Mutating a nanobody against a methyltransferase DNA binding domain

The target is the methylated-DNA-[protein]-cysteine S-methyltransferase DNA binding domain-containing protein from Katanobacteria.

Target sequence: MEAQTSFKDRVLEEVRKIPKGSVAGYGQIALFAGKPRGAREVGWVLNRWGDDGVTPWWRIINAKGYISIKHNEISALEQKRLLENDGIEVGEDFSVPKIYFI

Starting nanobody, numbered sequentially rather than by an antibody scheme: QVQLQESGGGLVQPGGSLRLSCAASGFTFSDYIMYWVRQAPEKGLEWVSTINDKTGLAYYKDSVKGRFTVSRDNAKNTLYLQMNSLKPEDAAQYYCAREGDGGDDDNFIDYRGQGTQVTVSS

Predicted complex (target, then binder):
């Protein structure tokens, strides 16, 4: 039986496993963290706690393959820059080719 | 219509092996990331493995890494899970699942099959 950890902690831990050059969807992280229908909550976790110096929050995009810009979201241009530093091609429409998904 | 049909479950002893199959129809299988998930009685759905549609790269829950191997045959529209060194905690109903087409962030997986039962007992 796994140790009792919060959903927040599981989300951050799963995001940290995404290697440079790859991305994951909010729904993928929710599934990995044990709450398959929790994609929206993943977004909230990353918005509040994701920029902690060790979590590659920029590697999370929406299921359609785009950088998400809704609500108190991370600047789309800053996330694009960070993904490009990872070696990921990001389109002018903020699209990320599906080949980069885990 | 999208259909996913799992097979290959059964009763095995601890340390045994099983190979699960998932036959897919009604969609372009090679365009979708596929998942294995499982559910034990009175527990929530648990992710097991993911395999990318283009790269073929596989990802695993830590507790099954090194024991389970996911693969796909896009020509046969079939997803596989080779399970070795099975443990009692692996007993569950196993489902294959297709990634959602997007649009609804809360409905990450839009289809799954009926599942196949894996039972591990001495």
């Amino acid at each position: 039986m796994e140790a009792q950890t919060s959903f927040k902690d599981r989300v951050l831990e799963e995001v940290r496993k995404i290697p440079k050059g790859s991305v994951a969807g909010y729904g993928q992280i929710a599934l990995f963290a044990g709450k398959p229908r929790g994609a929206r909550e993943v977004g909230w976790v990353l918005n509040r706690w994701g920029d902690d110096g060790v979590t590659p929050w920029w590697r999370i995009i929406n299921a359609k393959g785009y950088i998400s810009i809704k609500h108190n979201e991370i600047s789309a241009l800053e996330q694009k820059r960070l993904l490009e530093n990872d070696g990921i091609e990001v389109g002018e429409d903020f699209s990320v080719p599906k080949i980069y998904f885990i | 219509q999208v259909q996913l049909q799992e097979s290959g479950g059964g009763l095995v002893q601890p340390g045994g092996s099983l190979r699960l199959s998932c036959a897919a129809s009604g969609f372009t299988f090679s365009d979708y990331i596929m998942y294995w998930v499982r559910q034990a009685p009175e527990k929530g759905l648990e992710w097991v493995s993911t395999i990318n549609d283009k790269t073929g790269l596989a990802y695993y829950k830590d507790s099954v890494k090194g024991r389970f191997t996911v693969s796909r045959d896009n020509a046969k529209n079939t997803l596989y899970l080779q399970m070795n060194s099975l443990k009692p905690e692996d007993a569950a109903q196993y489902y294959c699942a297709r990634e959602g087409d997007g649009g609804d962030d809360d409905n990450f997986i839009d289809y799954r099959g009926q599942g196949t039962q894996v039972t591990v007992s001495s």

All structures and binding effects described here are computed rather than measured, and they may be mistaken.

Trial 1 takes the starting nanobody as the baseline and puts valine in place of Tyr59, in CDR2. In the prediction, this mutation appears to be neutral. The tyrosine rests against the target's Ile102, which the shorter valine only grazes. A large ring seems dispensable here, but removing it brings no advantage, so tyrosine stays.

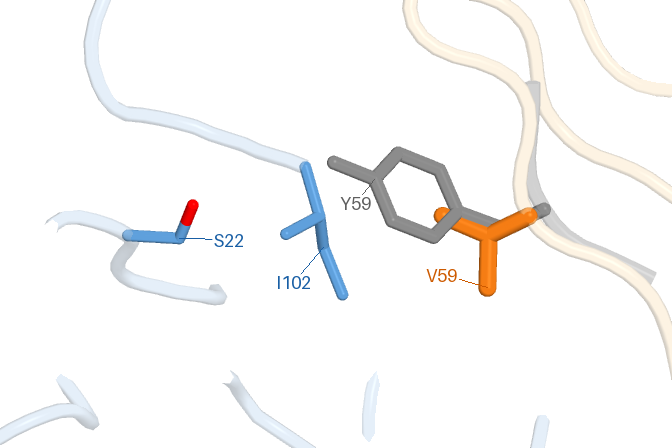
Valine (orange) in place of Tyr59 (gray), with the target's Ser22 and Ile102 (blue). Here and below, any dashes link polar atoms that lie close in one sampled model; some don't hold up in repeat predictions, and the text doesn't count them.

In trial 2, the binder bearing glycine in place of Thr55, in CDR2, is predicted to underperform the baseline. Threonine makes only glancing contact with the target's Ile99, and the glycine variant cannot be placed reliably on the target. So small a contact hardly explains the result, although glycine's flexibility may also loosen the loop.

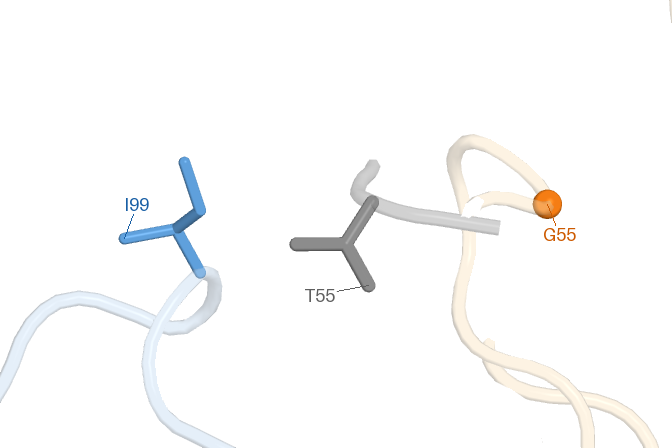
Glycine in place of Thr55, overlaid on the baseline pose beside the target's Ile99.

In trial 3, arginine in place of Asn52, also in CDR2, reduces predicted affinity for the target. Asparagine forms a hydrogen bond to the backbone of the target's Phe101, whereas arginine yields no dependable model of the complex. A backbone partner has little freedom to adjust, so a much longer side chain probably cannot reproduce the bond.

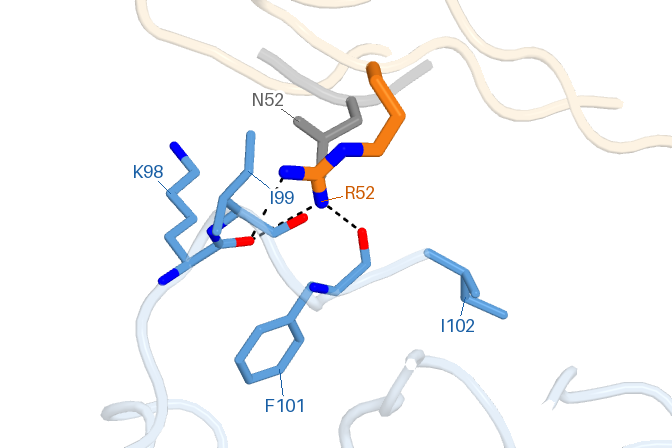
Arginine in place of Asn52, with the target's Lys98, Ile99, Phe101 and Ile102.

Trial 4 puts glutamate in place of Asp106, in CDR3, and by calculation this appears to boost binding. Aspartate brushes only the target's Arg40, while glutamate, one methylene longer, also comes lightly against Pro36, Arg37 and Ala39. Next door, the binder's Asp105 gains packing against the target's Asn62 and Ala63 and a hydrogen bond to the Ala63 backbone. The longer acid may suit the two arginines while letting its neighbor settle onto the target. This variant becomes the baseline.

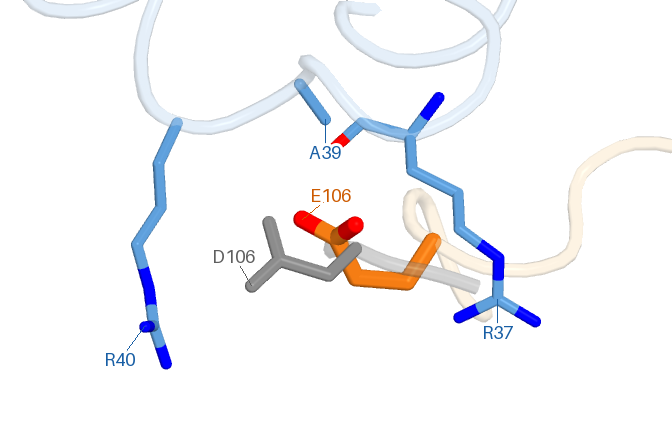
Glutamate in place of Asp106, with the target's Arg37, Ala39 and Arg40.

In trial 5, the binder bearing leucine in place of Asn52 is predicted to fall far below the baseline. Where asparagine bonds to the backbone of the target's Phe101, leucine leaves the binding geometry uncertain. Leucine is close to asparagine in size, but its side chain cannot form hydrogen bonds. Together with the arginine result, this suggests that the position needs both polarity and a short reach.

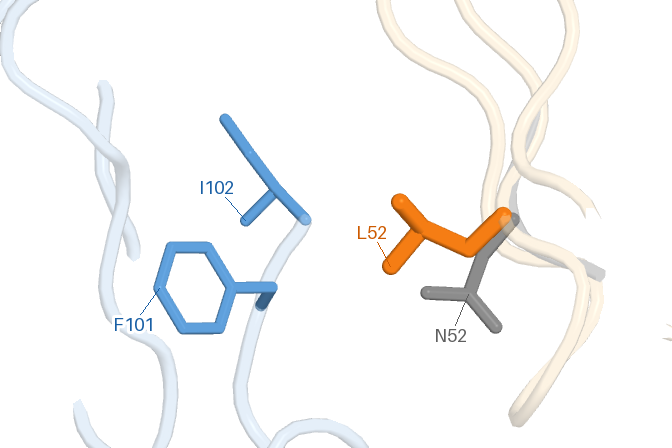
Leucine in place of Asn52, overlaid on the baseline pose beside the target's Phe101 and Ile102.

In trial 6, methionine in place of Tyr59 is neutral with respect to computed affinity. Tyrosine now lies against the target's Pro19 and Ile102, and methionine keeps only the latter. Elsewhere, the binder's Leu57 and Asp105 gain packing with the target's Ile102 and Gly27, respectively. However, the binder's Phe108 leaves the target's Gly25, and binder Asp62 comes near the like charge of target Glu14. These shifts may cancel, and the baseline stands.

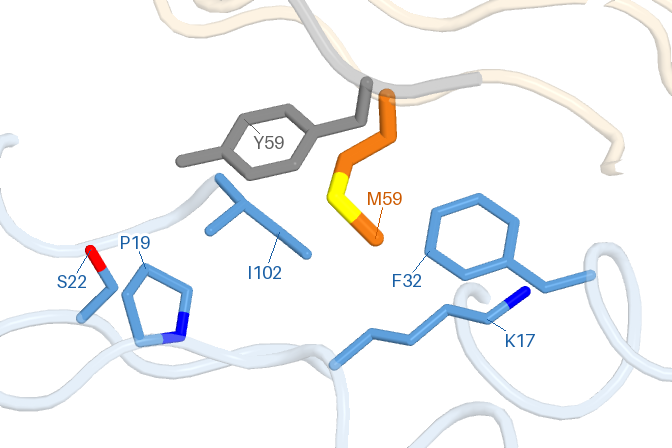
Methionine in place of Tyr59, with the target's Lys17, Pro19, Ser22, Phe32 and Ile102.

Trial 7 puts proline in place of Asp53, in CDR2, which appears to strengthen binding in the model. Aspartate forms a salt bridge with the target's Lys98 in the starting design, but in the baseline it scarcely reaches that lysine, and the same is true of proline. The contact changes lie in CDR3, where Glu106 gains a hydrogen bond to the backbone of the target's Arg40 and binder Phe108 loses its packing with target Gly25. Proline may steady CDR2 by restricting its backbone, though the local contacts offer no explanation. Pro53 joins Glu106 in the baseline.

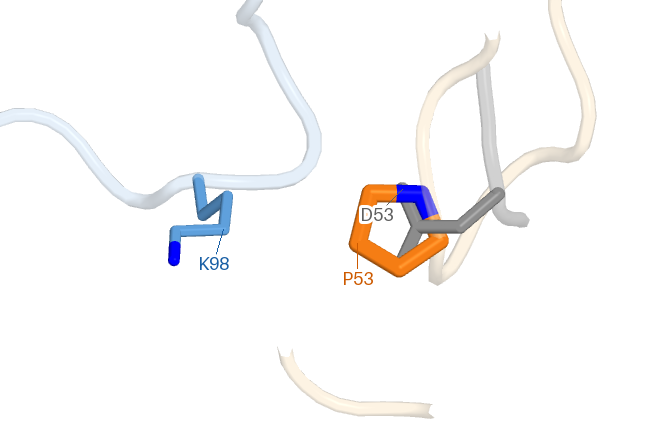
Proline in place of Asp53, with the target's Lys98.

In trial 8, the binder bearing leucine in place of Ile109, in CDR3, is expected to perform like the baseline. Both side chains sit against the target's Leu31. The two isomers offer similar hydrophobic bulk, which apparently matters more than where they branch. Isoleucine is retained.

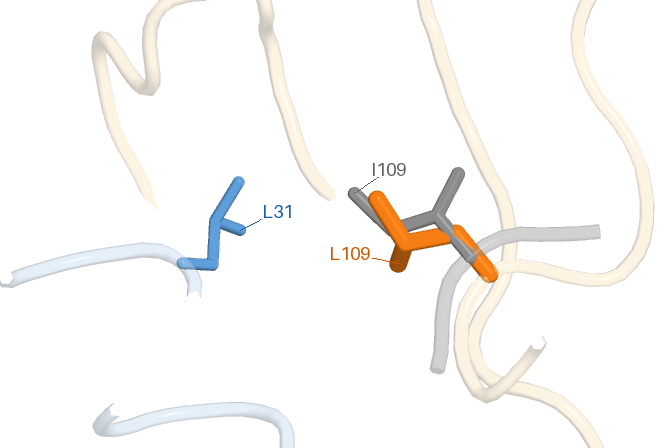
Leucine in place of Ile109, with the target's Leu31.

In trial 9, leucine in place of Asn52, now next to Pro53, sharply reduces predicted affinity. In this baseline, asparagine forms hydrogen bonds to the target's backbone at both Lys98 and Phe101. Leucine again gives no trustworthy bound arrangement, so the need for a polar side chain seems to persist in the altered loop.

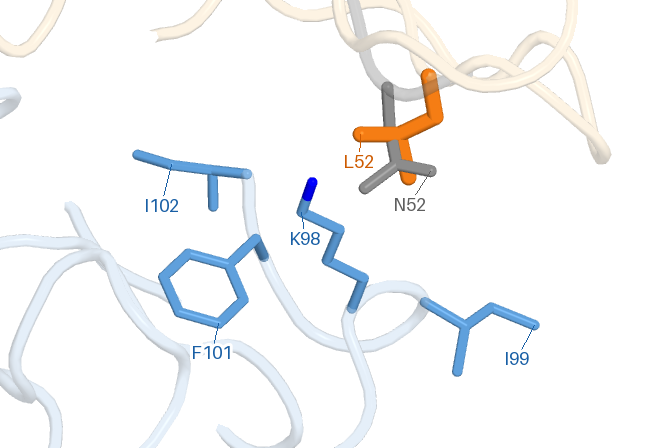
Leucine in place of Asn52, with the target's Lys98, Ile99, Phe101 and Ile102.

Trial 10 puts asparagine in place of Gly102, in CDR3, and modelled binding appears essentially unchanged. Glycine just skims the target's Lys64, and asparagine finds no lasting partner. The position probably contributes little to the interface, and glycine stays.

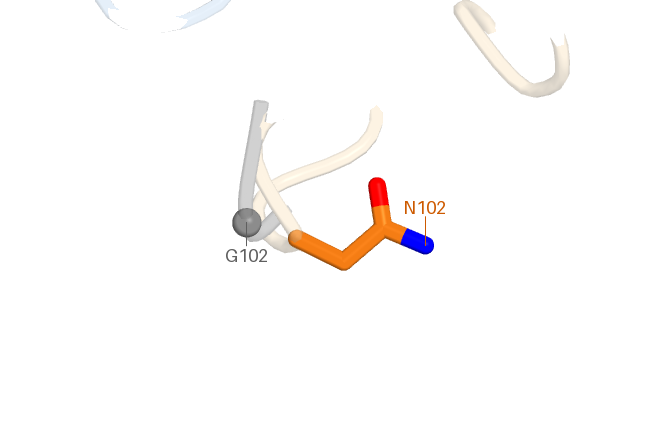
Asparagine in place of Gly102, with no target residue near enough to be drawn.

In trial 11, the binder bearing arginine in place of Tyr59 is predicted to underperform the baseline. Tyrosine here contacts the target's Phe32 and Ile102. Arginine keeps Ile102, forms a salt bridge with the target's Glu14, and lies along the target's Lys17 while bonding to its backbone. The added contacts do not account for the decline. Since valine and methionine are tolerated, one possibility is that stripping water from a charged group beside this hydrophobic patch costs more than the new bonds repay.

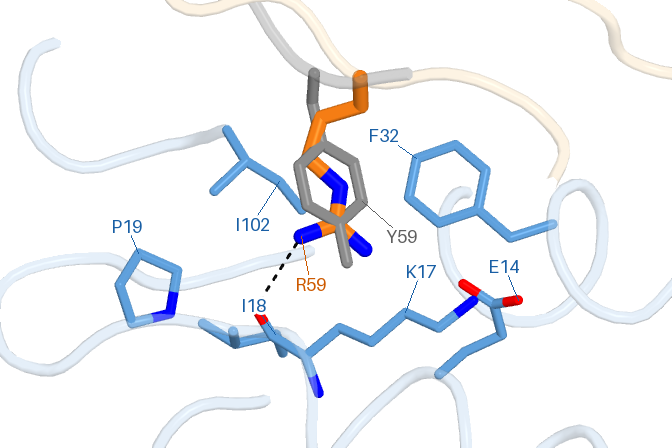
Arginine in place of Tyr59, with target residues including Glu14, Lys17, Phe32 and Ile102.

In trial 12, phenylalanine in place of Thr55 lowers computed affinity. Threonine is by now packed against the target's Ile99, while the larger ring makes no consistent contact with the target. As glycine also fares worse, the site seems to call for a compact side chain that fits beside Ile99.

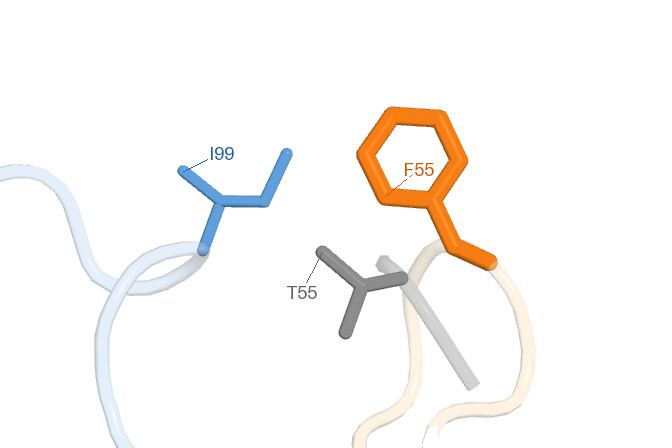
Phenylalanine in place of Thr55, with the target's Ile99.

Trial 13 puts leucine in place of Thr50, in CDR2, and in the prediction this appears to compromise binding. Threonine lightly touches the target's Gln28, Phe32 and Ile102, whereas leucine presses against Phe32 alone. Extra bulk or the loss of the hydroxyl may be responsible, but the contacts do not settle the cause.

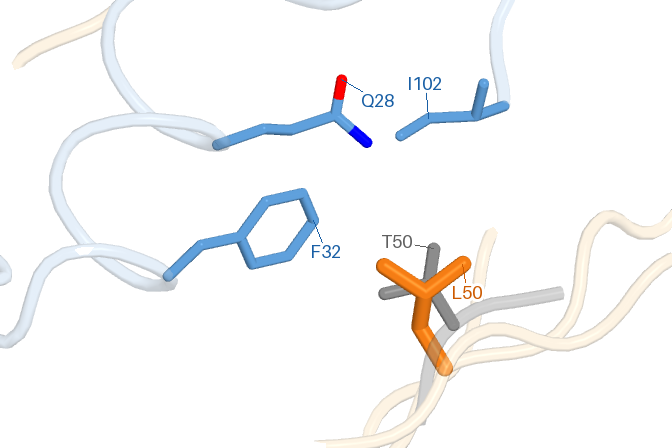
Leucine in place of Thr50, with the target's Gln28, Phe32 and Ile102.

In trial 14, the binder bearing proline in place of Phe108, in CDR3, is predicted to outperform the baseline by a wide margin. Phenylalanine lies against the target's Gly27, Gln28 and Ala63. Proline keeps Gly27 and exchanges the others for the target's Pro36. Its small, rigid ring may fit better against the helix at Gly27 while holding CDR3 in a favorable shape. The mutation is carried into the baseline.

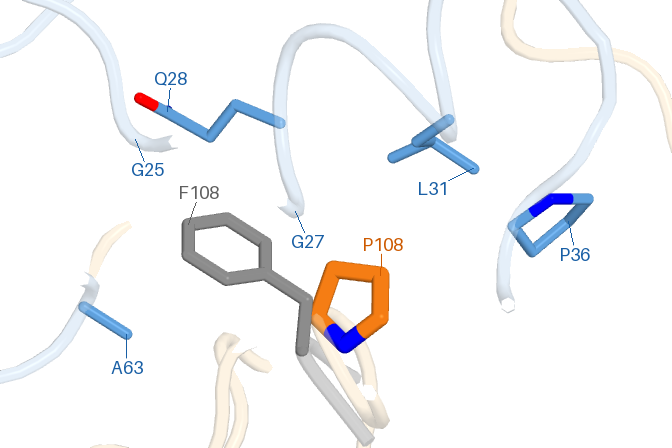
Proline in place of Phe108, with target residues including Gly27, Gln28, Pro36 and Ala63.

In trial 15, asparagine in place of Tyr35, in CDR1, reduces expected affinity. Tyrosine forms a hydrogen bond with the target's Gln28 and leans on its Leu31, while asparagine loses the bond and hardly reaches the leucine. In CDR3, Pro108 picks up contact with that leucine, but Ile109 loses it, and Glu106 gives up its bond to the target's Arg40. Asparagine is probably too short to do either of tyrosine's jobs.

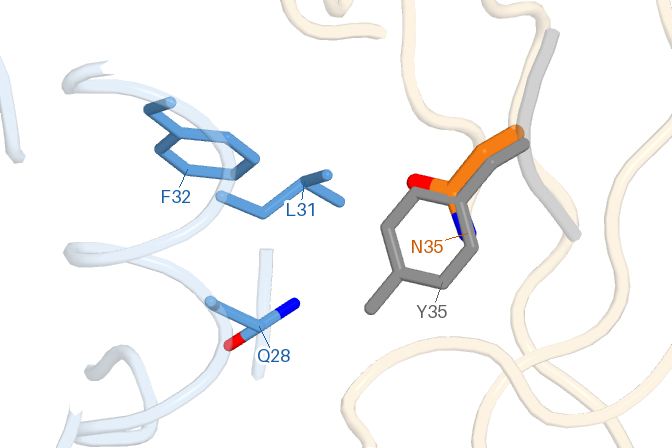
Asparagine in place of Tyr35, with the target's Gln28, Leu31 and Phe32.

Trial 16 puts tryptophan in place of Ile109, which appears to weaken modelled binding. Isoleucine nestles against the target's Leu31, but tryptophan holds no stable contact, and the binder's Pro108 comes away from the target's Pro36. Given that leucine is tolerated, the indole is likely too bulky for this site.

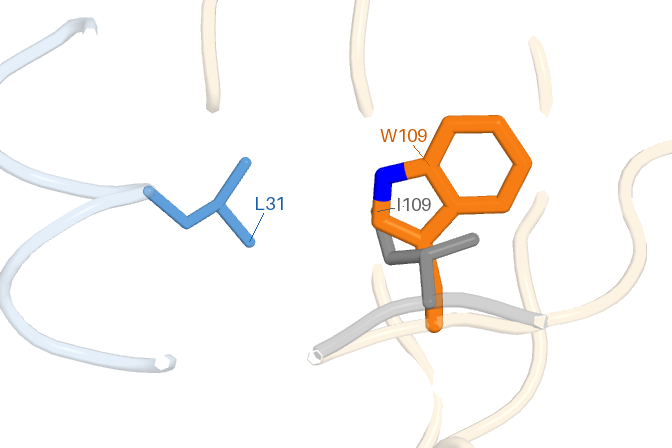
Tryptophan in place of Ile109, with the target's Leu31.

The best design overall is that of trial 14, with proline in place of Asp53, glutamate in place of Asp106 and proline in place of Phe108. It is predicted to bind far better than the starting nanobody, and its interface is modelled with confidence.

Final sequence: QVQLQESGGGLVQPGGSLRLSCAASGFTFSDYIMYWVRQAPEKGLEWVSTINPKTGLAYYKDSVKGRFTVSRDNAKNTLYLQMNSLKPEDAAQYYCAREGDGGDDENPIDYRGQGTQVTVSS

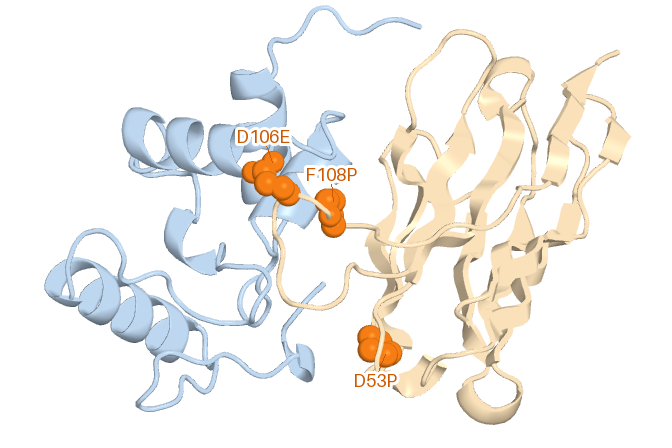
The whole final complex, with the target in pale blue, the binder in pale orange and the side chains that differ from the start as orange spheres.

Against this target, the predictions favor a binder that covers the helical patch at Leu31 and Phe32 with well-fitted hydrophobic groups. The binder's framework Trp47 meets both residues, its Tyr35 combines packing with a hydrogen bond to target Gln28, and position 109 suits a medium aliphatic side chain. Near the target's C terminus, they favor a CDR2 with asparagine at 52 to bond to the backbone, proline at 53, compact threonines at 50 and 55, and an uncharged, largely hydrophobic residue at 59.

In CDR3, the predictions favor proline at 108 against the target's Gly27 and Pro36, and glutamate at 106 bonding to the backbone of its Arg40. The model also shows the binder's Asp105 bonding to the target's backbone at Tyr26, Gly27 and Ala63, and binder Asn107 bonding to target Arg37. The binder's Asp62 and Glu99 form salt bridges with the target's Lys17 and Lys98, respectively, though no trial tests these four binder positions.

The predictions argue most strongly against leucine at binder position 52. They also disfavor arginine at 52 or 59, added bulk at 50, 55 or 109, glycine at 55, and a short polar side chain at 35.